Engineer: The target is acyloxyacyl hydrolase from Gammaproteobacteria: MKWVLAVVSTILLAQPVIADELLVSFGGGPQPDSSQNNKTYGIDYSFKTFEKSYRQHIDIGVSYTELTTDADENKRIRAFSIYPQLNLYPRQRSWGQPYFFVRALGPSYISRNQLGNRRQDNNFSFQAQVGYAARINWRGKEDLVLMVSWKHFSNANLFSDNDGIDVPFVINLGMKI

The starting design is a 70-residue minibinder: QPSDDTYFFRAARNVFARFYRTLERELADDDDDDDDDDDDDDRREIKFLKAFLRLWIEYLDREIERRERQ

Here is the predicted structure of the unmutated complex.
Amino acid sequence: MKWVLAVVSTILLAQPVIADELLVSFGGGPQPDSSQNNKTYGIDYSFKTFEKSYRQHIDIGVSYTELTTDADENKRIRAFSIYPQLNLYPRQRSWGQPYFFVRALGPSYISRNQLGNRRQDNNFSFQAQVGYAARINWRGKEDLVLMVSWKHFSNANLFSDNDGIDVPFVINLGMKI
Amino acid sequence: QPSDDTYFFRAARNVFARFYRTLERELADDDDDDDDDDDDDDRREIKFLKAFLRLWIEYLDREIERRERQ
């Protein structure tokens, strides 16, 4: 709990910068601790960046996520999320800016509370992602964004039923619009 | 099968740990060239980020251990 409060406080003190980025995503892979395989696609729209420091930015965005599974029942969830994303920057490179990112505590509405055998207590969940990304210089000016990540939905144990729903191999592609 | 998010906490922990090691390498690349005022600010930011990451990694390691003990 204390670390969640610290993260929220840091976001509130940062200076916002308007940035419009649109990303599309596709991914798939095995659900850990389960026999089912899940797939996803989605669209993210990042509309605000808080520049905490040279090396730490926080993006705010909205996302639409479709999750599907090869299980026999409960085959699809549609999720609508608002997410904060923490971006952590190592040294800039001549080809662009690599970074590490964590998307945490993205409040979400999920259209169903179950995907295959993965059950949550209700239609509320949190989107999380962890991964690696890069902004790549293209033709001197355009910044293309490539992310690879593990995407996760859970209710963070706020409710009793909390089977995580995962897509471990997600590719995100985007650019500033 | 019991639900368990331990695998995701481990993935997140590994991302933080990799960035921590990246920052350590950047500090070890000793460059006493003072061409730009931002070098002191960047060194302070790296140290702050290492402390921030250490706290998160320690938290995640404790949570992983707690869940694996169950």
């Amino acid at each position: 709990m204390k670390w969640v409060l610290a993260v929220v406080s840091t976001i509130l003190l940062a200076q916002p910068v308007i940035a419009d980025e649109l990303l599309v995503s596709f991914g798939g892979g095995p659900q850990p601790d389960s026999s089912q395989n899940n797939k996803t696609y989605g669209i993210d729209y990042s509309f605000k960046t808080f520049e905490k420091s040279y090396r730490q930015h926080i993006d705010i965005g909205v996302s639409y996520t479709e999750l599907t599974t090869d299980a026999d029942e409960n085959k699809r969830i549609r999720a609508f999320s608002i997410y904060p994303q923490l971006n952590l920057y190592p040294r800039q490179r001549s080809w662009g800016q690599p970074y590490f990112f964590v998307r945490a505590l993205g409040p979400s509405y999920i259209s169903r509370n179950q995907l295959g055998n993965r059950r949550q207590d209700n239609n509320f969940s949190f989107q999380a992602q962890v991964g690696y990304a890069a902004r790549i210089n293209w033709r001197g000016k355009e910044d293309l964004v490539l992310m690879v990540s593990w995407k996760h939905f859970s209710n963070a144990n706020l409710f009793s039923d909390n089977d995580g729903i995962d897509v471990p191999f997600v590719i995100n592609l985007g650019m500033k619009i | 099968q019991p639900s368990d998010d331990t695998y995701f906490f481990r993935a997140a922990r590994n991302v933080f740990a990799r960035f921590y090691r990246t920052l350590e390498r950047e500090l070890a690349d000793d460059d006493d060239d003072d061409d730009d005022d931002d070098d002191d600010d960047d060194r302070r930011e790296i140290k702050f980020l290492k402390a921030f990451l250490r706290l998160w990694i320690e938290y995640l390691d404790r949570e992983i251990e707690r869940r694996e003990r169950q």

Where does it sit?

Analyst: Across the target's strands and adjoining loops. Helix 1 covers a largely hydrophobic stretch including target Trp150, Phe100 and Leu88, while helix 2 lies by target Arg55. All structures and binding effects here are computed, not measured.

Engineer: The first trial changes the binder with Q1M, E26D and I46H. Gln1 has no stable contact, Glu26 meets target Arg55, Pro90 and Arg91, and Ile46 rests on that Arg55. How does binding compare?

Analyst: It is predicted to be much weaker, with no reliable pose. Shortening binder Glu26 may break its salt bridge, though the changes can't be separated.

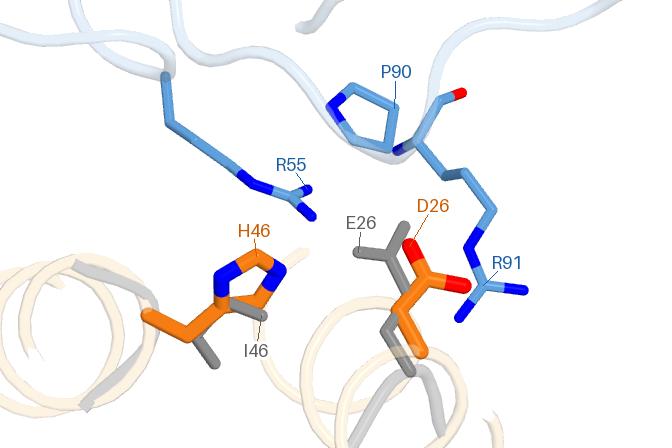
E26D and I46H overlaid on the earlier pose, with old side chains gray, new ones orange, and target Arg55, Pro90 and Arg91 blue. In every panel, a dashed line is a polar contact in that particular model; some don't hold up in repeat predictions, and the text doesn't count them.

Engineer: Do D42E, I46F and L55I improve affinity? In helix 2, Asp42 pairs with target Arg55, Ile46 leans on it, and Leu55 lacks a steady partner.

Analyst: No, predicted affinity is far poorer, and placement is uncertain. Larger side chains may crowd that arginine.

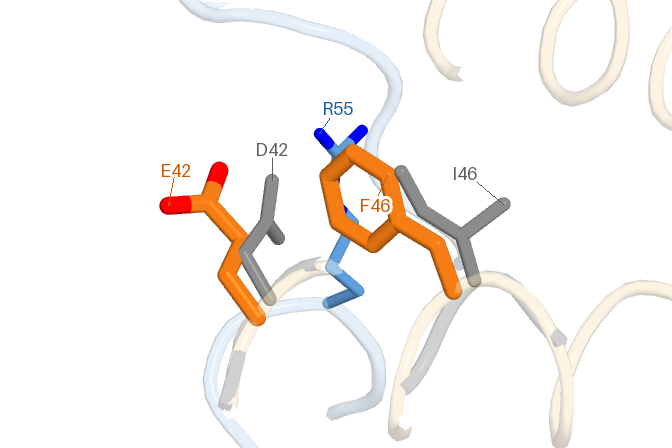
D42E and I46F overlaid beside target Arg55.

Engineer: What happens with F8Q, E26R and E45D? Binder Phe8 nestles among target Ala128, Gln129, Val130, Trp150 and His152. Both glutamates touch target Arg55.

Analyst: Modelled binding gets much weaker, without a settled pose. Lost aromatic packing and charge repulsion are both plausible causes.

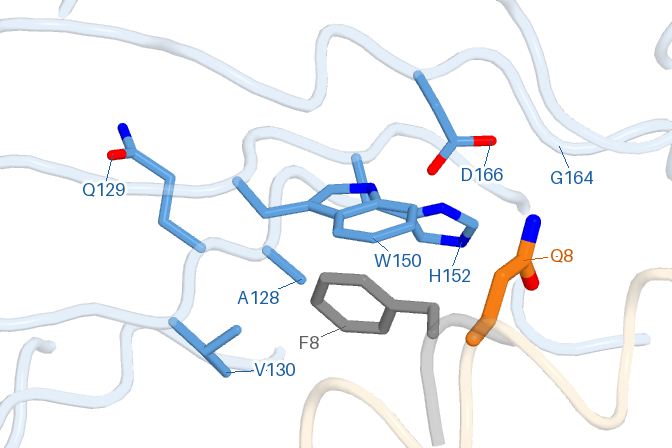
F8Q overlaid near target Val130, Trp150 and His152.

Engineer: Would D5M, F19Y and R43M loosen the hold? Asp5 touches target His152, Phe19 sits against target Leu88, Tyr89, Pro90 and Phe100, and Arg43 has no lasting contact.

Analyst: Yes, the predicted hold loosens greatly. No dependable structure emerges to explain why.

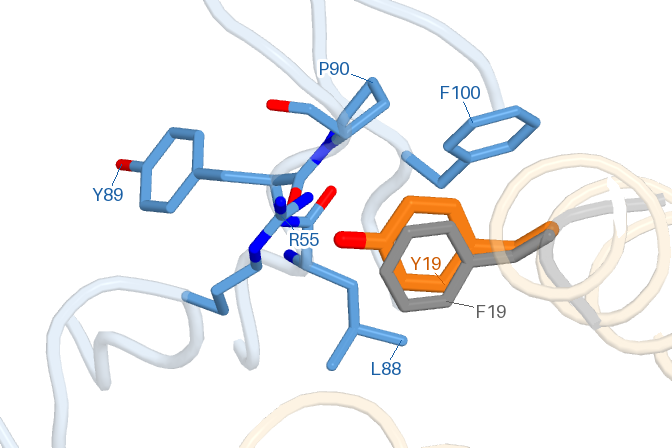
F19Y overlaid near target Leu88, Tyr89 and Phe100.

Engineer: Does the binder attach better after F8T, F52W and L53W? Phe8 occupies the target's Trp150 patch, while Phe52 and Leu53 graze target Gln56 and Leu88, respectively.

Analyst: No, it is expected to attach far less well, with no clear placement. Threonine may underfill the patch, or the new tryptophans may crowd helix 2.

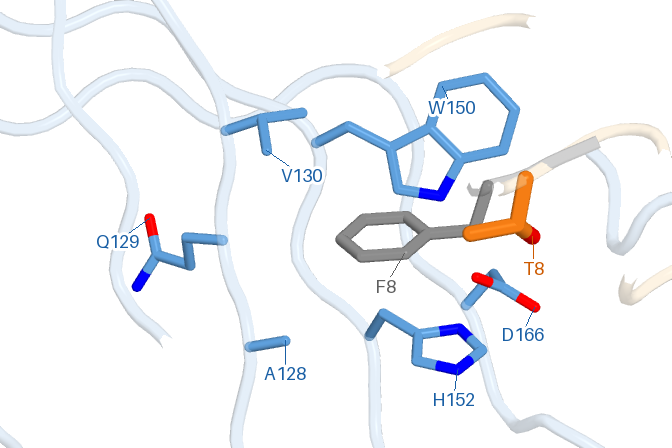
F8T overlaid near target Val130 and Trp150.

Engineer: Would you keep or drop D4S? Asp4, at the start of helix 1, just brushes target Asp33.

Analyst: Keep it; predicted binding improves, making this the working design. Ser4 hydrogen-bonds to target Arg118 and the Gly164 backbone, and through its own backbone to target Asp33. These bonds, and removing a charge near that aspartate, probably outweigh contacts lost at binder Ser3, Asp5 and Tyr7.

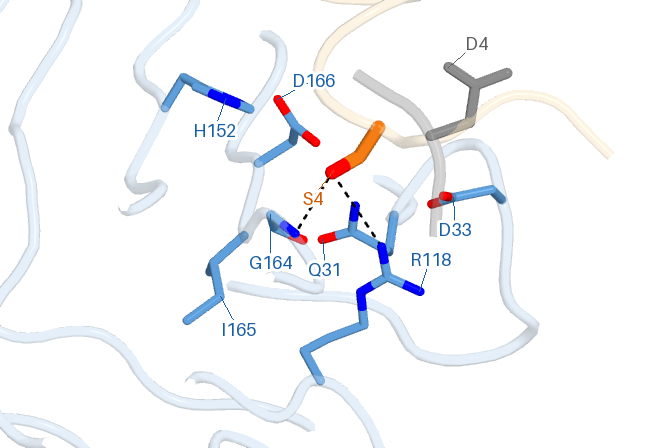
D4S with target Asp33, Arg118 and Gly164.

Engineer: How does a variant with P2K, Y7A and F16Y compare? Pro2 skims target Asp33, Tyr7 lies against target Pro32 and Trp150, and Phe16 meets target Val102.

Analyst: It is predicted to bind much more weakly than the working design. The pose shifts, bringing Tyr16 onto target Val130 and Trp150, while Lys2 and Ala7 hold nothing steadily. Losing the Tyr7 ring may contribute.

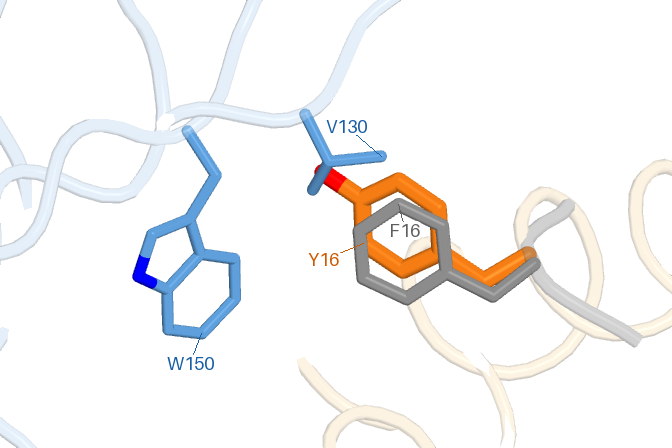
F16Y in the new pose, old binder overlaid, with target Val130 and Trp150.

Engineer: Does E45R give better affinity? Glu45 hydrogen-bonds to target Ser53 and rests against target Arg55.

Analyst: No, computed affinity is poorer. In an altered pose, Arg45 touches target Lys52, Gln56 and Leu86, hydrogen-bonding to the glutamine. Repulsion from target Arg55 may displace it.

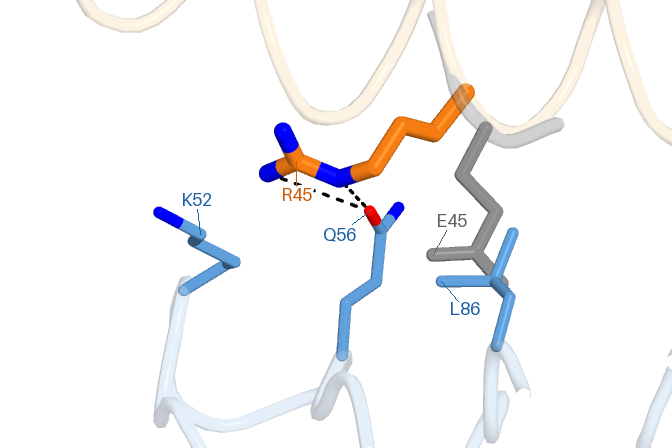
E45R in the new pose, old binder overlaid, with target Lys52, Gln56 and Leu86.

Engineer: What if we go with F8N, F19V and E26F? Phe8 contacts target Trp150, Phe19 target Phe100, and Glu26 target Arg55.

Analyst: Predicted binding falls sharply, leaving no trustworthy pose. Removing two packed rings and a salt bridge together probably costs too much.

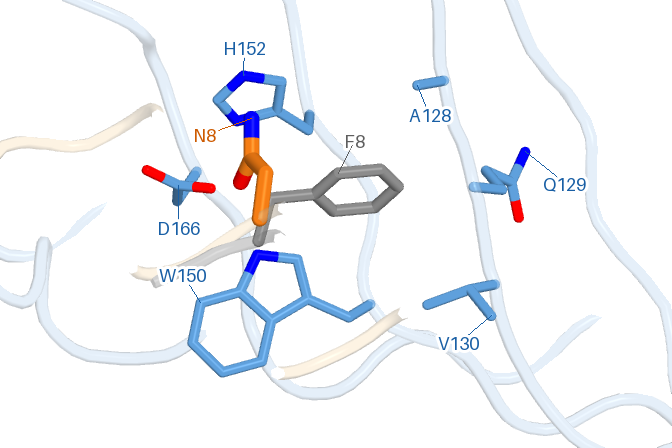
F8N overlaid near target Val130, Trp150 and His152.

Engineer: Would E45Q loosen the hold, given that glutamate's contacts with target Ser53 and Arg55?

Analyst: No, the modelled hold is about unchanged, and Glu45 stays. Gln45 only grazes target Ser53, Tyr54 and Arg55, and binder Arg18 loses its hydrogen bond to target Tyr132. Position 45 apparently tolerates losing its charge better than reversing it.

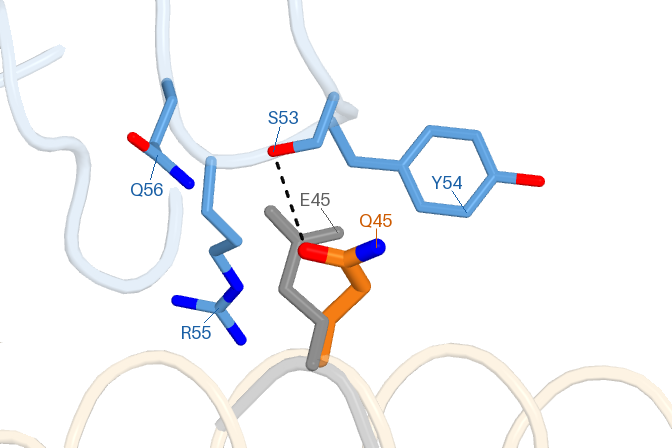
E45Q with target Ser53, Tyr54 and Arg55.

Engineer: Is attachment better after S4P, F8N and E26R? Ser4 bonds to target Asp33, Arg118 and Gly164, Phe8 meets target Trp150, and Glu26 pairs with target Arg55.

Analyst: No, it is predicted to be far worse, with the pose unresolved. Any could contribute: proline cannot donate hydrogen bonds, asparagine lacks the ring, and arginine reverses the charge.

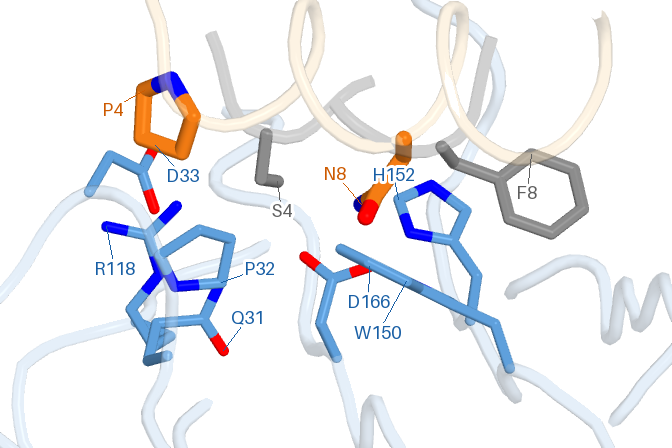
F8N and S4P overlaid near target Asp33, Arg118 and Trp150.

Engineer: Keep or drop Q1H, A11Q and F48Y? Gln1 now touches target Asp33, Ala11 meets target Trp150, and Phe48 has no regular partner.

Analyst: Keep them; computed binding improves, and all join the working design. His1 has no steady contact, Gln11 still meets target Trp150, and Tyr48 brushes target Gln56. Binder Arg18 loses its bond to target Tyr132. These contacts don't explain the gain.

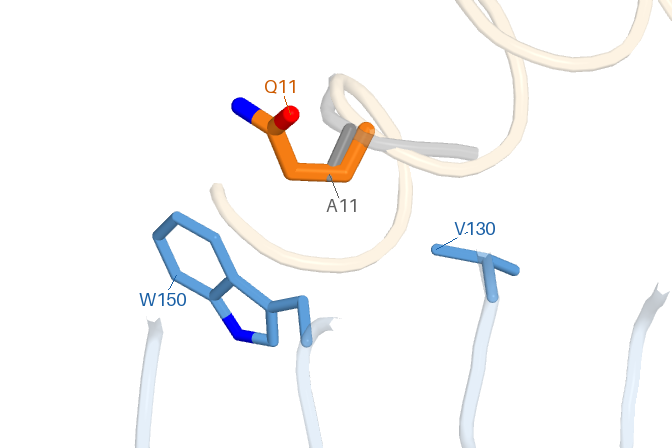
A11Q with target Val130 and Trp150.

Engineer: Describe binding with P2L, R18D and E45R. Pro2 grazes target Asp33, Arg18 lies on target Phe100 and Tyr132, and Glu45 contacts target Ser53 and Arg55.

Analyst: It is expected to be much weaker, with no convincing pose. E45R is a suspect, being unfavorable alone.

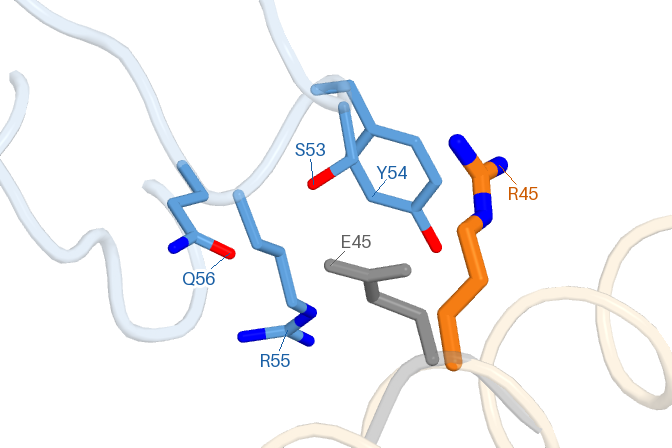
E45R overlaid near target Ser53 and Arg55.

Engineer: Do D5M, R18D and F19Y raise affinity? Asp5 now hydrogen-bonds to target His152, Ser154 and Asn162, while Arg18 and Phe19 both touch target Phe100.

Analyst: No, predicted affinity is about equal, so none carries forward. Met5 merely rests on target His152. Asp18 and Tyr19 retain the packing and add hydrogen bonds to the target's Tyr132 and Tyr89 backbone, respectively. Gains may offset the lost Asp5 bonds.

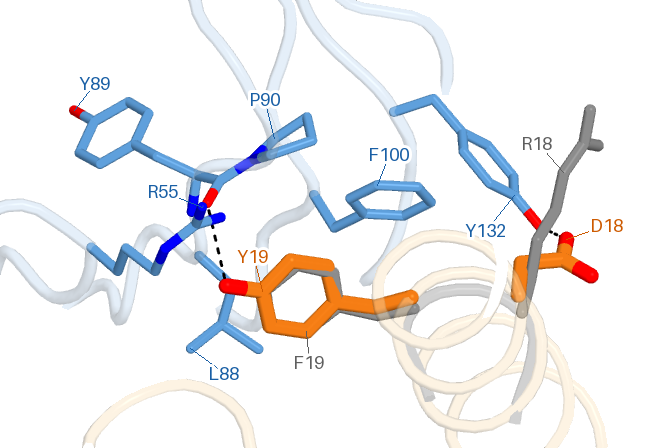
F19Y and R18D with target Tyr89, Phe100 and Tyr132.

Engineer: What happens with A12V, F16L and F19Y, all in helix 1? Ala12 skims target Val130, Phe16 contacts target Leu88 and Val102, and Phe19 meets target Leu88, Tyr89, Pro90 and Phe100.

Analyst: Predicted binding improves, and this becomes the working design. Val12 fits against target Val102 and Val130, Leu16 makes only glancing contact, and Tyr19 adds the bond to target Tyr89's backbone. Binder Ser4 gains bonds to target His152 and Asp166 but loses one to target Gly164. Valine may fill hydrophobic space better, though no change is isolated.

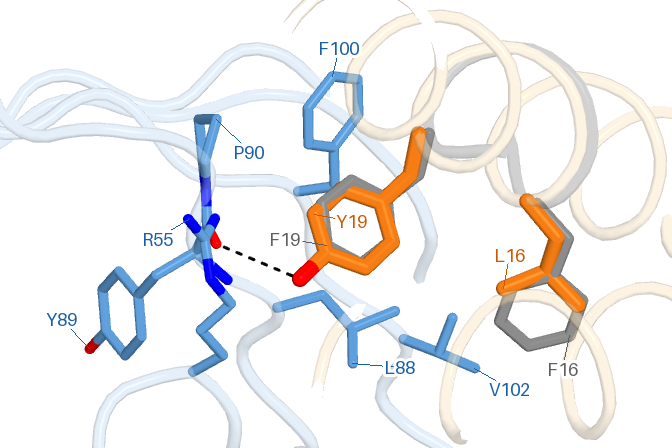
F19Y and F16L with target Leu88, Tyr89 and Val102.

Engineer: Would D5M, D36S and E45R loosen the hold? Asp5 bonds to target His152, Ser154 and Asn162, Asp36 sits unengaged in the binder's loop, and Glu45 meets target Ser53 and Arg55.

Analyst: Yes, the computed hold loosens greatly, and no pose is reliable. Positive charge near target Arg55 is again a likely contributor.

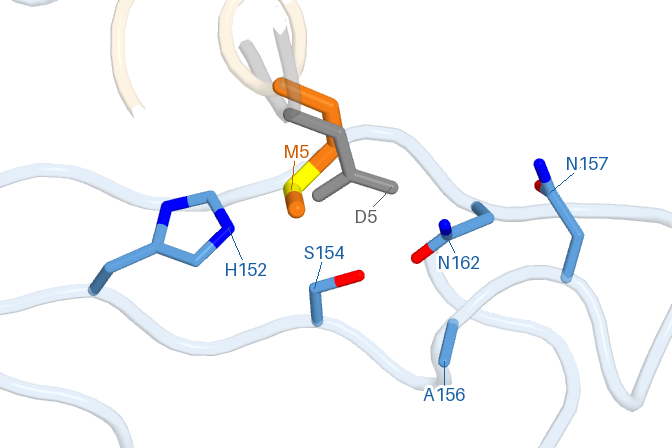
D5M overlaid near target His152, Ser154 and Asn162.

Engineer: Does it attach better after D5M, R18D and T22V? Asp5 has those same bonds, Arg18 rests on target Phe100 and Tyr132, and Thr22 brushes target Pro90 and Phe100.

Analyst: No, modelled attachment is about as before, so the working design stands. Met5 touches target Ala156, Asp18 hydrogen-bonds to target Tyr132, and Val22 meets target Phe100. New contacts may again balance lost ones.

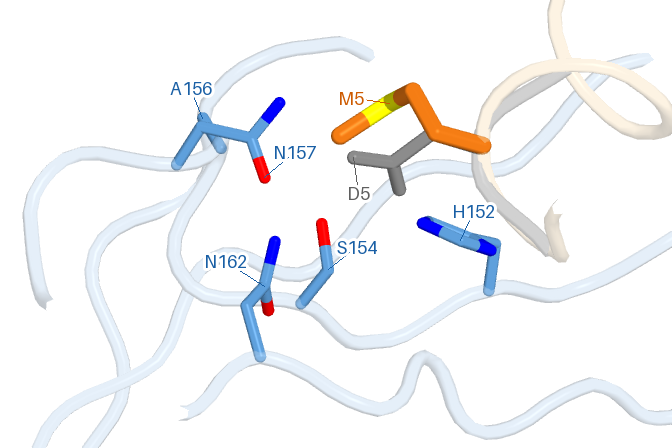
D5M with target His152, Ala156 and Asn162.

Engineer: Which design is best overall?

Analyst: The one carrying Q1H, D4S, A11Q, A12V, F16L, F19Y and F48Y, predicted to bind far better than the start: HPSSDTYFFRQVRNVLARYYRTLERELADDDDDDDDDDDDDDRREIKYLKAFLRLWIEYLDREIERRERQ

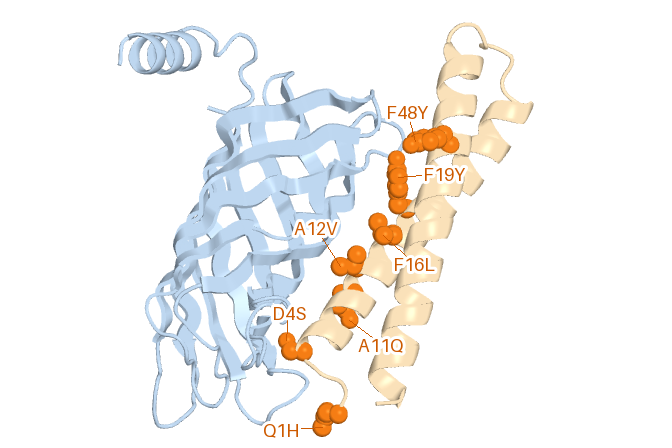
The final complex, with the target pale blue, the binder pale orange and changed side chains as orange spheres.

Engineer: What does this target want from a binder?

Analyst: The predictions favor a hydrophobic face on helix 1, with Tyr7 and Phe8 against target Trp150, Val12 and Val15 over the strands, and an aromatic ring at position 19, where tyrosine also reaches the target backbone. At binder position 4, small, neutral serine is preferred to aspartate. At the other end, they favor retaining binder Glu26, Asp29 and Asp42 opposite target Arg55 and Arg91, with Ile46 alongside, though none is tested alone. Binder positions 5 and 18 accept methionine and aspartate in some combinations.

They disfavor arginine at binder position 45. Every variant replacing binder Phe8, Glu26 or Ile46 also has much weaker predicted binding, although always with other changes present.